Minibinder design against the bacterial ATP synthase epsilon chain

Target, ATP synthase epsilon chain: MKLQILTPKKVVLEEEIESITAPAKDGEITVLAHHTPLFTLLKEGIVKIKHDAKETFLSIGSGYLETDGKKVYLLVSSAYHQDEIDESELTKAHEEAKKKVKEAPTDKERHEAMATLRKSLIDIKLLQKVKKTKRSI

Starting binder: HNGGEEEEERRRRYIIGRYYTMRLMAILARDPSAEMKRAVLNFLRSAAADAEGPLRRFIESKIREVEAQ

Predicted complex (target, then binder):
Amino acid sequence: MKLQILTPKKVVLEEEIESITAPAKDGEITVLAHHTPLFTLLKEGIVKIKHDAKETFLSIGSGYLETDGKKVYLLVSSAYHQDEIDESELTKAHEEAKKKVKEAPTDKERHEAMATLRKSLIDIKLLQKVKKTKRSI
Amino acid sequence: HNGGEEEEERRRRYIIGRYYTMRLMAILARDPSAEMKRAVLNFLRSAAADAEGPLRRFIESKIREVEAQ
Repeated sequence: MKLQILTPKKVVLEEEIESITAPAKDGEITVLAHHTPLFTLLKEGIVKIKHDAKETFLSIGSGYLETDGKKVYLLVSSAYHQDEIDESELTKAHEEAKKKVKEAPTDKERHEAMATLRKSLIDIKLLQKVKKTKRSI
Repeated sequence: HNGGEEEEERRRRYIIGRYYTMRLMAILARDPSAEMKRAVLNFLRSAAADAEGPLRRFIESKIREVEAQ
């Protein structure tokens, strides 16, 4: 089954896969080869891809999943592959987002800061999954 | 042999951005519900805000097309 993950700026991933697990609006879904045609909204979260008994994780912003059973497209606002994650940058961005929520001078700025904080937590979840999978030598 | 690397990058971003936009249009055509229209508009507006030049104008034309539905 061929997967493409796209943002408005680039094709993030294009490869043959066995399955993809994604955060749909109504809960987590897993798409296998020959799945019935499906179109669903995705919320921000973690995507899991299986290929040759290997699991790969990505952090995504909100988006859309489309499949016809042969091809799967993820159209997302952002995506970070596990190999592109920089731990120090993510930790810094998370701490800055926490500070912005705490120090926001208006309700509007606090709402915007809370959205940023929520996204940073998802990116930290990806980092934690990468640490668990790479603890083996 | 790296000459035109910036031009190739600009062309690639245009092709990808156009493809992304047209996939969203196709998704909405298959499910023209109010929920899907709202979601597609949100994605298109976000993409347009981050785009420049011909790509931005293309995305904005598609936004107007969806809004007219």

All structures and binding outcomes here were computed, and none was measured.

Step 1. The binder replacements Y20→N/I27→K, both in helix 1, were computed to be unfavorable. Neither the starting design nor this variant adopted a reliable pose, so contacts could not explain the result. The start remained the incumbent.

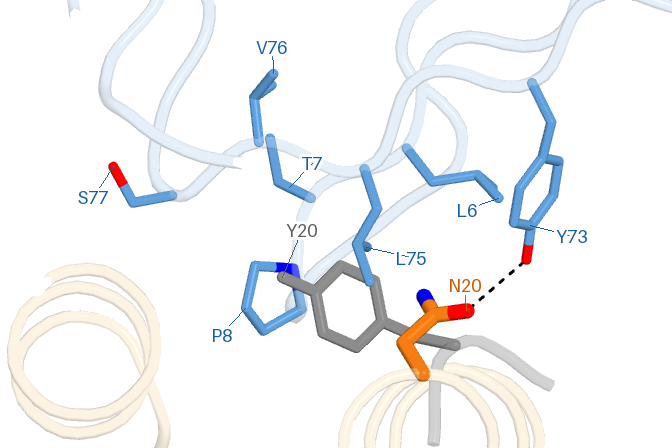
Y20→N near target L6, P8, L75 and V76, with the old side chain gray, the new one orange and target residues blue. In every panel, a dashed line is a polar contact in that particular model; the text follows the consensus of the predictions, so the two can differ.

Step 2. With Y19→E in helix 1, the modelled interface improved. The binder now had a credible pose, with E19 resting against target strand residue L6. Without an earlier pose to compare, the reason for glutamate's advantage was unclear. This design became the incumbent.

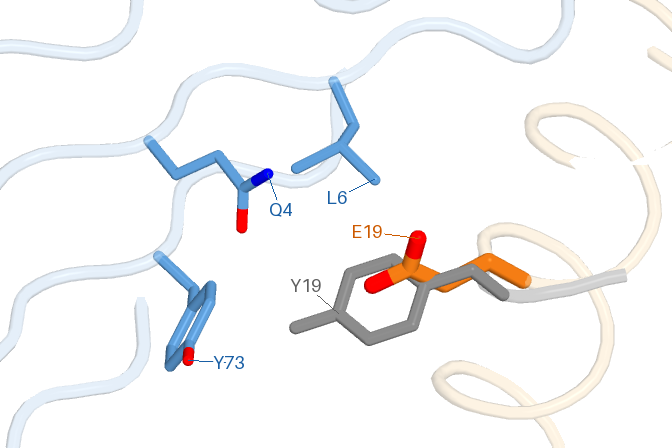
Y19→E beside target Q4, L6 and Y73.

Step 3. Y20→L/E35→D was predicted to be deleterious. In the incumbent, Y20 lay against target L6, T7, P8, L75 and V76, while E35 in helix 2 touched target L41 and formed a salt bridge with K25. The variant had no dependable pose and was dropped. Leucine may have covered the largely nonpolar patch too poorly, though its effect was not isolated.

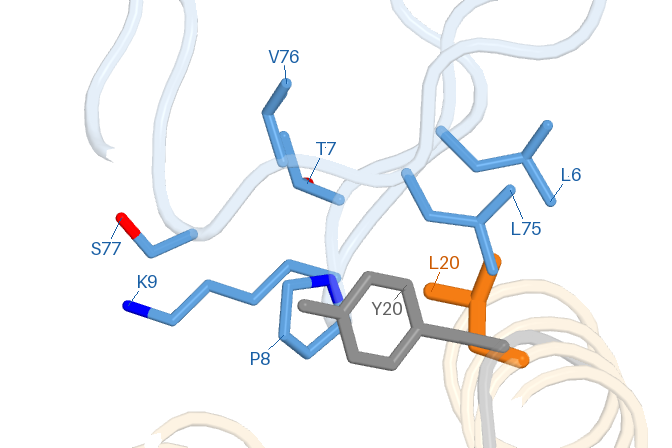
Y20→L, overlaid on the earlier design's pose, near target L6, P8, L75 and V76.

Step 4. F43→L in helix 2 made the modelled interaction much stronger. F43 had touched target L41, S62 and G63, whereas L43 met only G63, and binder E35 gained packing against target K25. These contacts hardly explained so large a gain, but leucine may fit better than a rigid ring where glycine exposes the target backbone. L43 was carried forward.

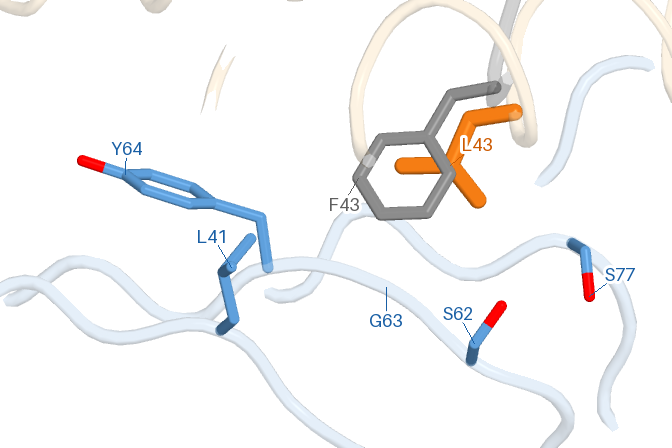
F43→L beside target L41, S62 and G63.

Step 5. The Y20→W/M36→H variant was predicted to bind more tightly. W20 kept the tyrosine's contacts and added hydrogen bonding to the backbone of target L6 and V76. In helix 2, M36 had touched target L41, while H36 lay against F39 and Y64 and hydrogen-bonded to the latter.

Elsewhere, binder I16 reached target V11, R23 hydrogen-bonded to Y73, and L24 met Y64. Binder G17 lost its backbone hydrogen bond with target P8, and D50 its packing against K9. Each new ring combined packing with polar bonding, a plausible benefit, but neither could be credited alone. Both entered the incumbent.

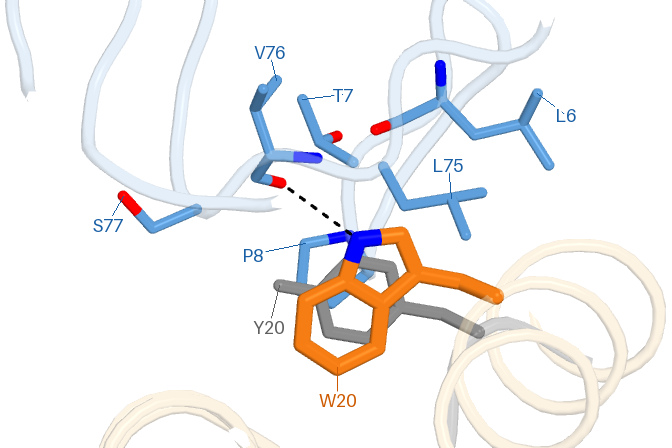
Y20→W among target L6, T7, P8, L75 and V76.

Step 6. Under W20→M/A39→Y, the modelled interface deteriorated sharply. M20 lost the backbone hydrogen bonding and the contact with target V76. Y39 in helix 2 added target G63 to alanine's partners, L41 and Y64. Binder E19, I27 and D31 lost contact with target L6, E66 and F39, respectively, despite small gains elsewhere. Loss of the indole, crowding by tyrosine, or both could have been responsible. The incumbent stayed.

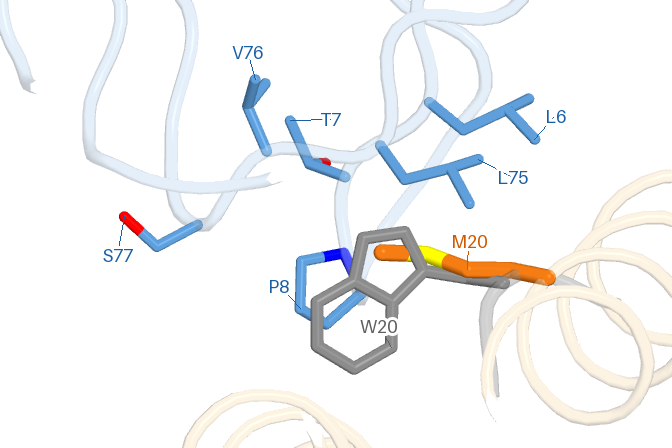
W20→M near target L6, P8, L75 and V76.

Step 7. D50→I in helix 2 was predicted to be neutral and was not kept. A salt bridge with target loop residue K9 gave way to nonpolar contact with the same lysine, whose hydrocarbon stem can accommodate such a partner.

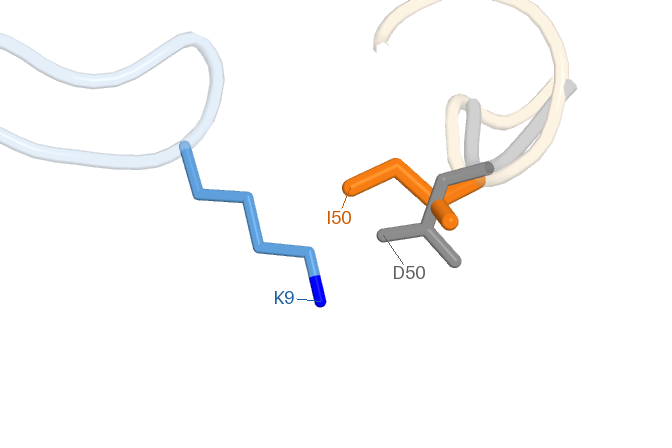
D50→I beside target K9.

Step 8. D50→M left the modelled interaction about as strong as before. Methionine also traded the salt bridge for packing against target K9, and binder I27 lost touch with target E66. The charge pair thus seemed dispensable, although D50 stayed in the incumbent.

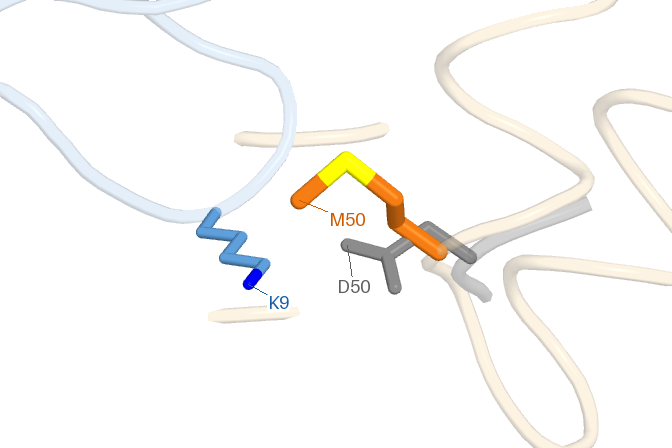
D50→M next to target K9.

Step 9. E35→F was computed to make little difference. Phenylalanine gave up the salt bridge to target K25 but still lay against that lysine and also reached L41. The added nonpolar contact may have offset the lost charge pair. E35 was retained.

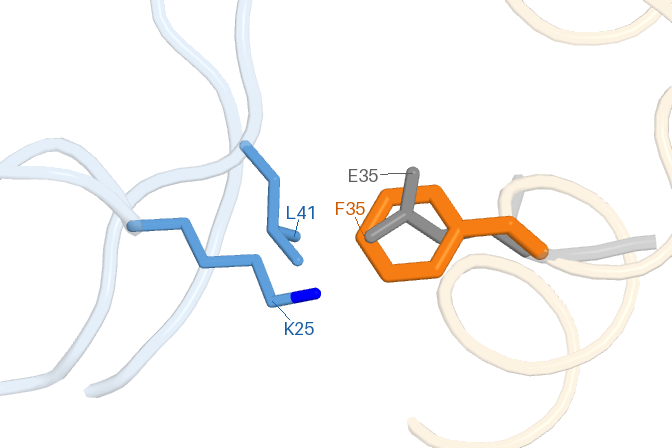
E35→F near target K25 and L41.

Step 10. For R30→M in helix 1, predicted binding was essentially unchanged. Both side chains leaned on target F39, suggesting that this contact needed no positive charge. The incumbent kept R30.

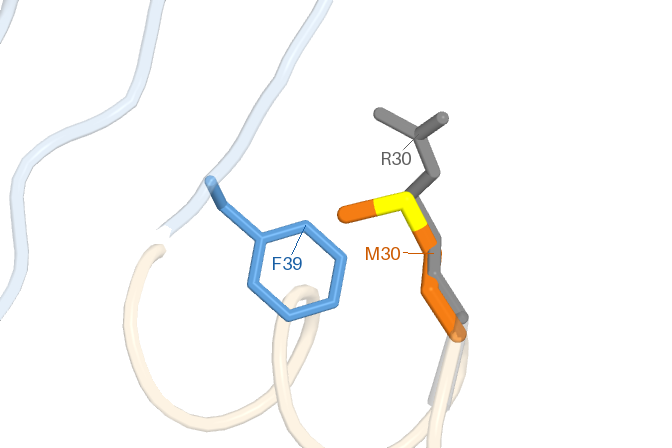
R30→M beside target F39.

Step 11. E35→D, now on its own, was predicted to be neutral and was not adopted. The shorter acid preserved the salt bridge with target K25 without the accompanying packing. This tolerance pointed toward Y20→L as the problem in step 3, though the background had since changed.

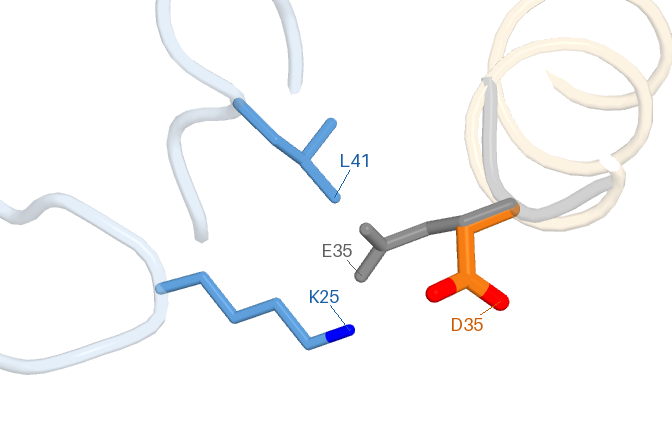
E35→D near target K25 and L41.

Step 12. With I27→L/A39→G, the modelled interface neither improved nor deteriorated appreciably. L27 met the same target residues as isoleucine: F39, Y64 and E66. G39, lacking alanine's methyl group, lost target L41 and only grazed Y64. Both changes appeared tolerable, unless their effects cancelled, and neither was kept.

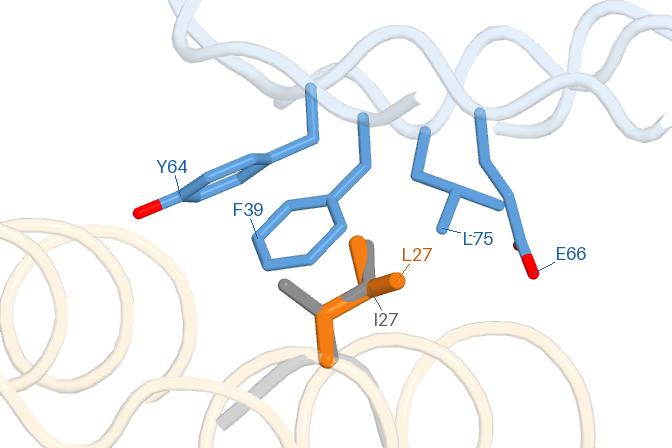
I27→L among target F39, Y64, E66 and L75.

Step 13. I16→G/A47→K was computed to be strongly unfavorable. I16 in helix 1 had lain against target K10 and V11, but glycine made no lasting contact. K47 in helix 2 kept alanine's contact with target P8 and hydrogen-bonded to its backbone, while binder I27 lost target E66. Glycine may have cost both packing and helix stability, and a new positive charge near target K9 and K10 could also have hurt. The pair was discarded.

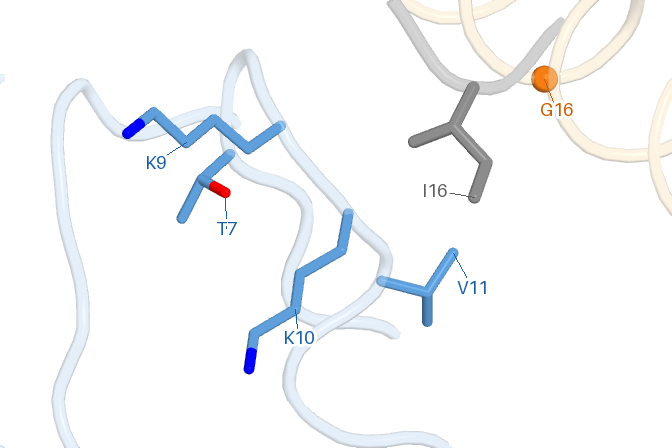
I16→G near target T7, K9, K10 and V11.

Step 14. The E19→D/H36→M variant was predicted to bind far more weakly. The shorter D19 no longer held contact with target L6. M36 returned to target L41, giving up histidine's contacts with F39 and Y64, including the hydrogen bond. Binder G17 regained its backbone bond to target P8, but I16, L24 and I27 lost target V11, L75 and F39, respectively. This suggested a shift in the binder's seating, which either replacement could have caused. The incumbent stood.

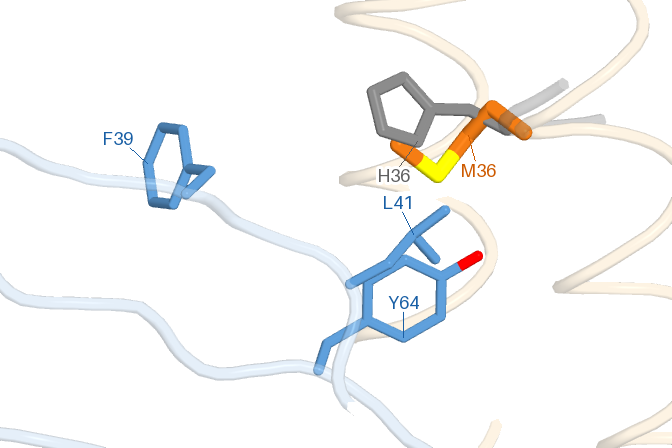
H36→M beside target F39, L41 and Y64.

Step 15. After L24→F/L43→M, the modelled interaction became much weaker. F24 in helix 1 kept leucine's partners, target Y64 and L75. In the incumbent, L43 touched target G63, Y64 and S77; M43 exchanged Y64 for S62 and V76. Binder I27 again lost target E66. Contacts remained plentiful, so poor shape fit at either site was a possible cause. Both leucines were retained.

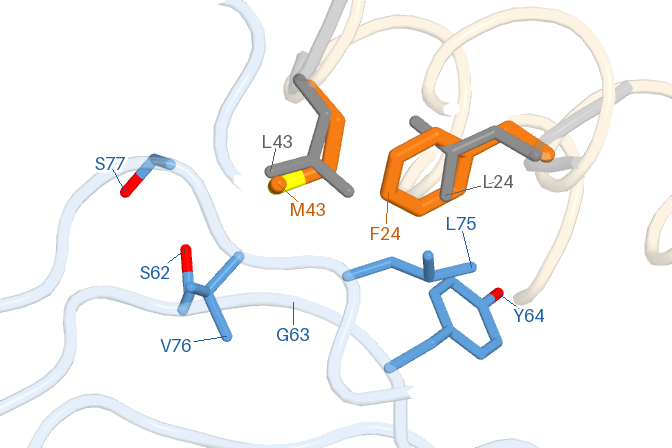
L43→M and L24→F near target S62, G63, Y64, L75, V76 and S77.

Step 16. W20→F/H36→W was predicted to be highly deleterious. F20 touched the same target residues as tryptophan but, lacking the indole NH, made no backbone hydrogen bond. W36 spread across target F39, T40, L41 and Y64 without histidine's hydrogen bond. Binder D50 gained packing against target K9, while E19, R23 and I27 lost their links to target L6, Y73 and E66, respectively. Broader aromatic contact apparently could not substitute for the polar bonds, though the replacements were not separated. Neither was kept.

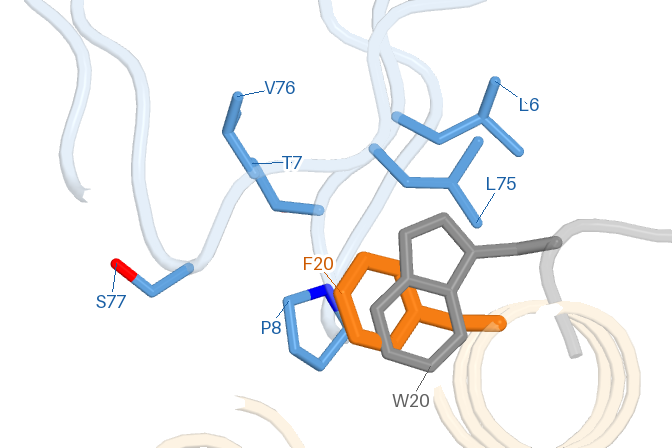
W20→F among target L6, T7, P8, L75 and V76.

The best design was that of step 5, carrying Y19→E/Y20→W/M36→H/F43→L. It had a confident modelled interface and was predicted to bind far more tightly than the start.

Final binder: HNGGEEEEERRRRYIIGREWTMRLMAILARDPSAEHKRAVLNLLRSAAADAEGPLRRFIESKIREVEAQ

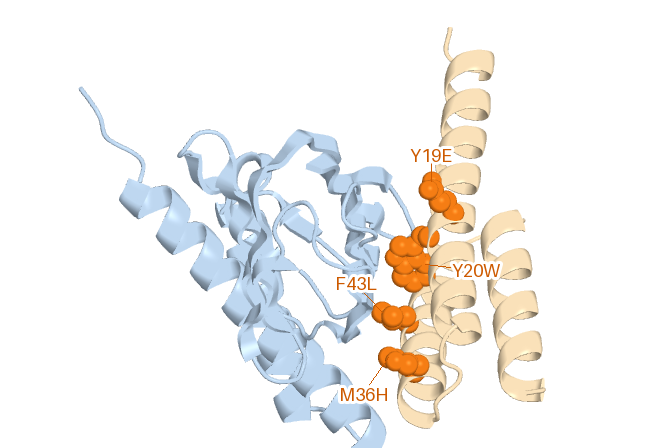
The whole final complex, with the target pale blue, the binder pale orange and side chains that differ from the start as orange spheres.

Against this target, the predictions favor two helices covering a largely nonpolar strand surface, with hydrogen-bonding rings at binder positions 20 and 36. W20 covers target L6, T7, P8, L75 and V76 and bonds to the backbone, while H36 meets target F39 and bonds to Y64. Support for these rings comes from paired replacements. The clearest individual preferences are leucine over phenylalanine at binder 43, against target G63, and glutamate over tyrosine at 19, beside target L6.

Around these, the favored design places aliphatic side chains at binder 16, 24 and 27, small ones at 39 and 47, and R23 within hydrogen-bonding reach of target Y73. Binder positions 30, 35 and 50 accept charged or nonpolar residues with little predicted effect, so the salt bridges to target K9 and K25 appear optional. The predictions argue against removing the hydrogen-bonding rings or placing phenylalanine at 43. With less certainty, they also discourage shortening binder 16 or 19, enlarging 24, 39 or 47, and using methionine at 43.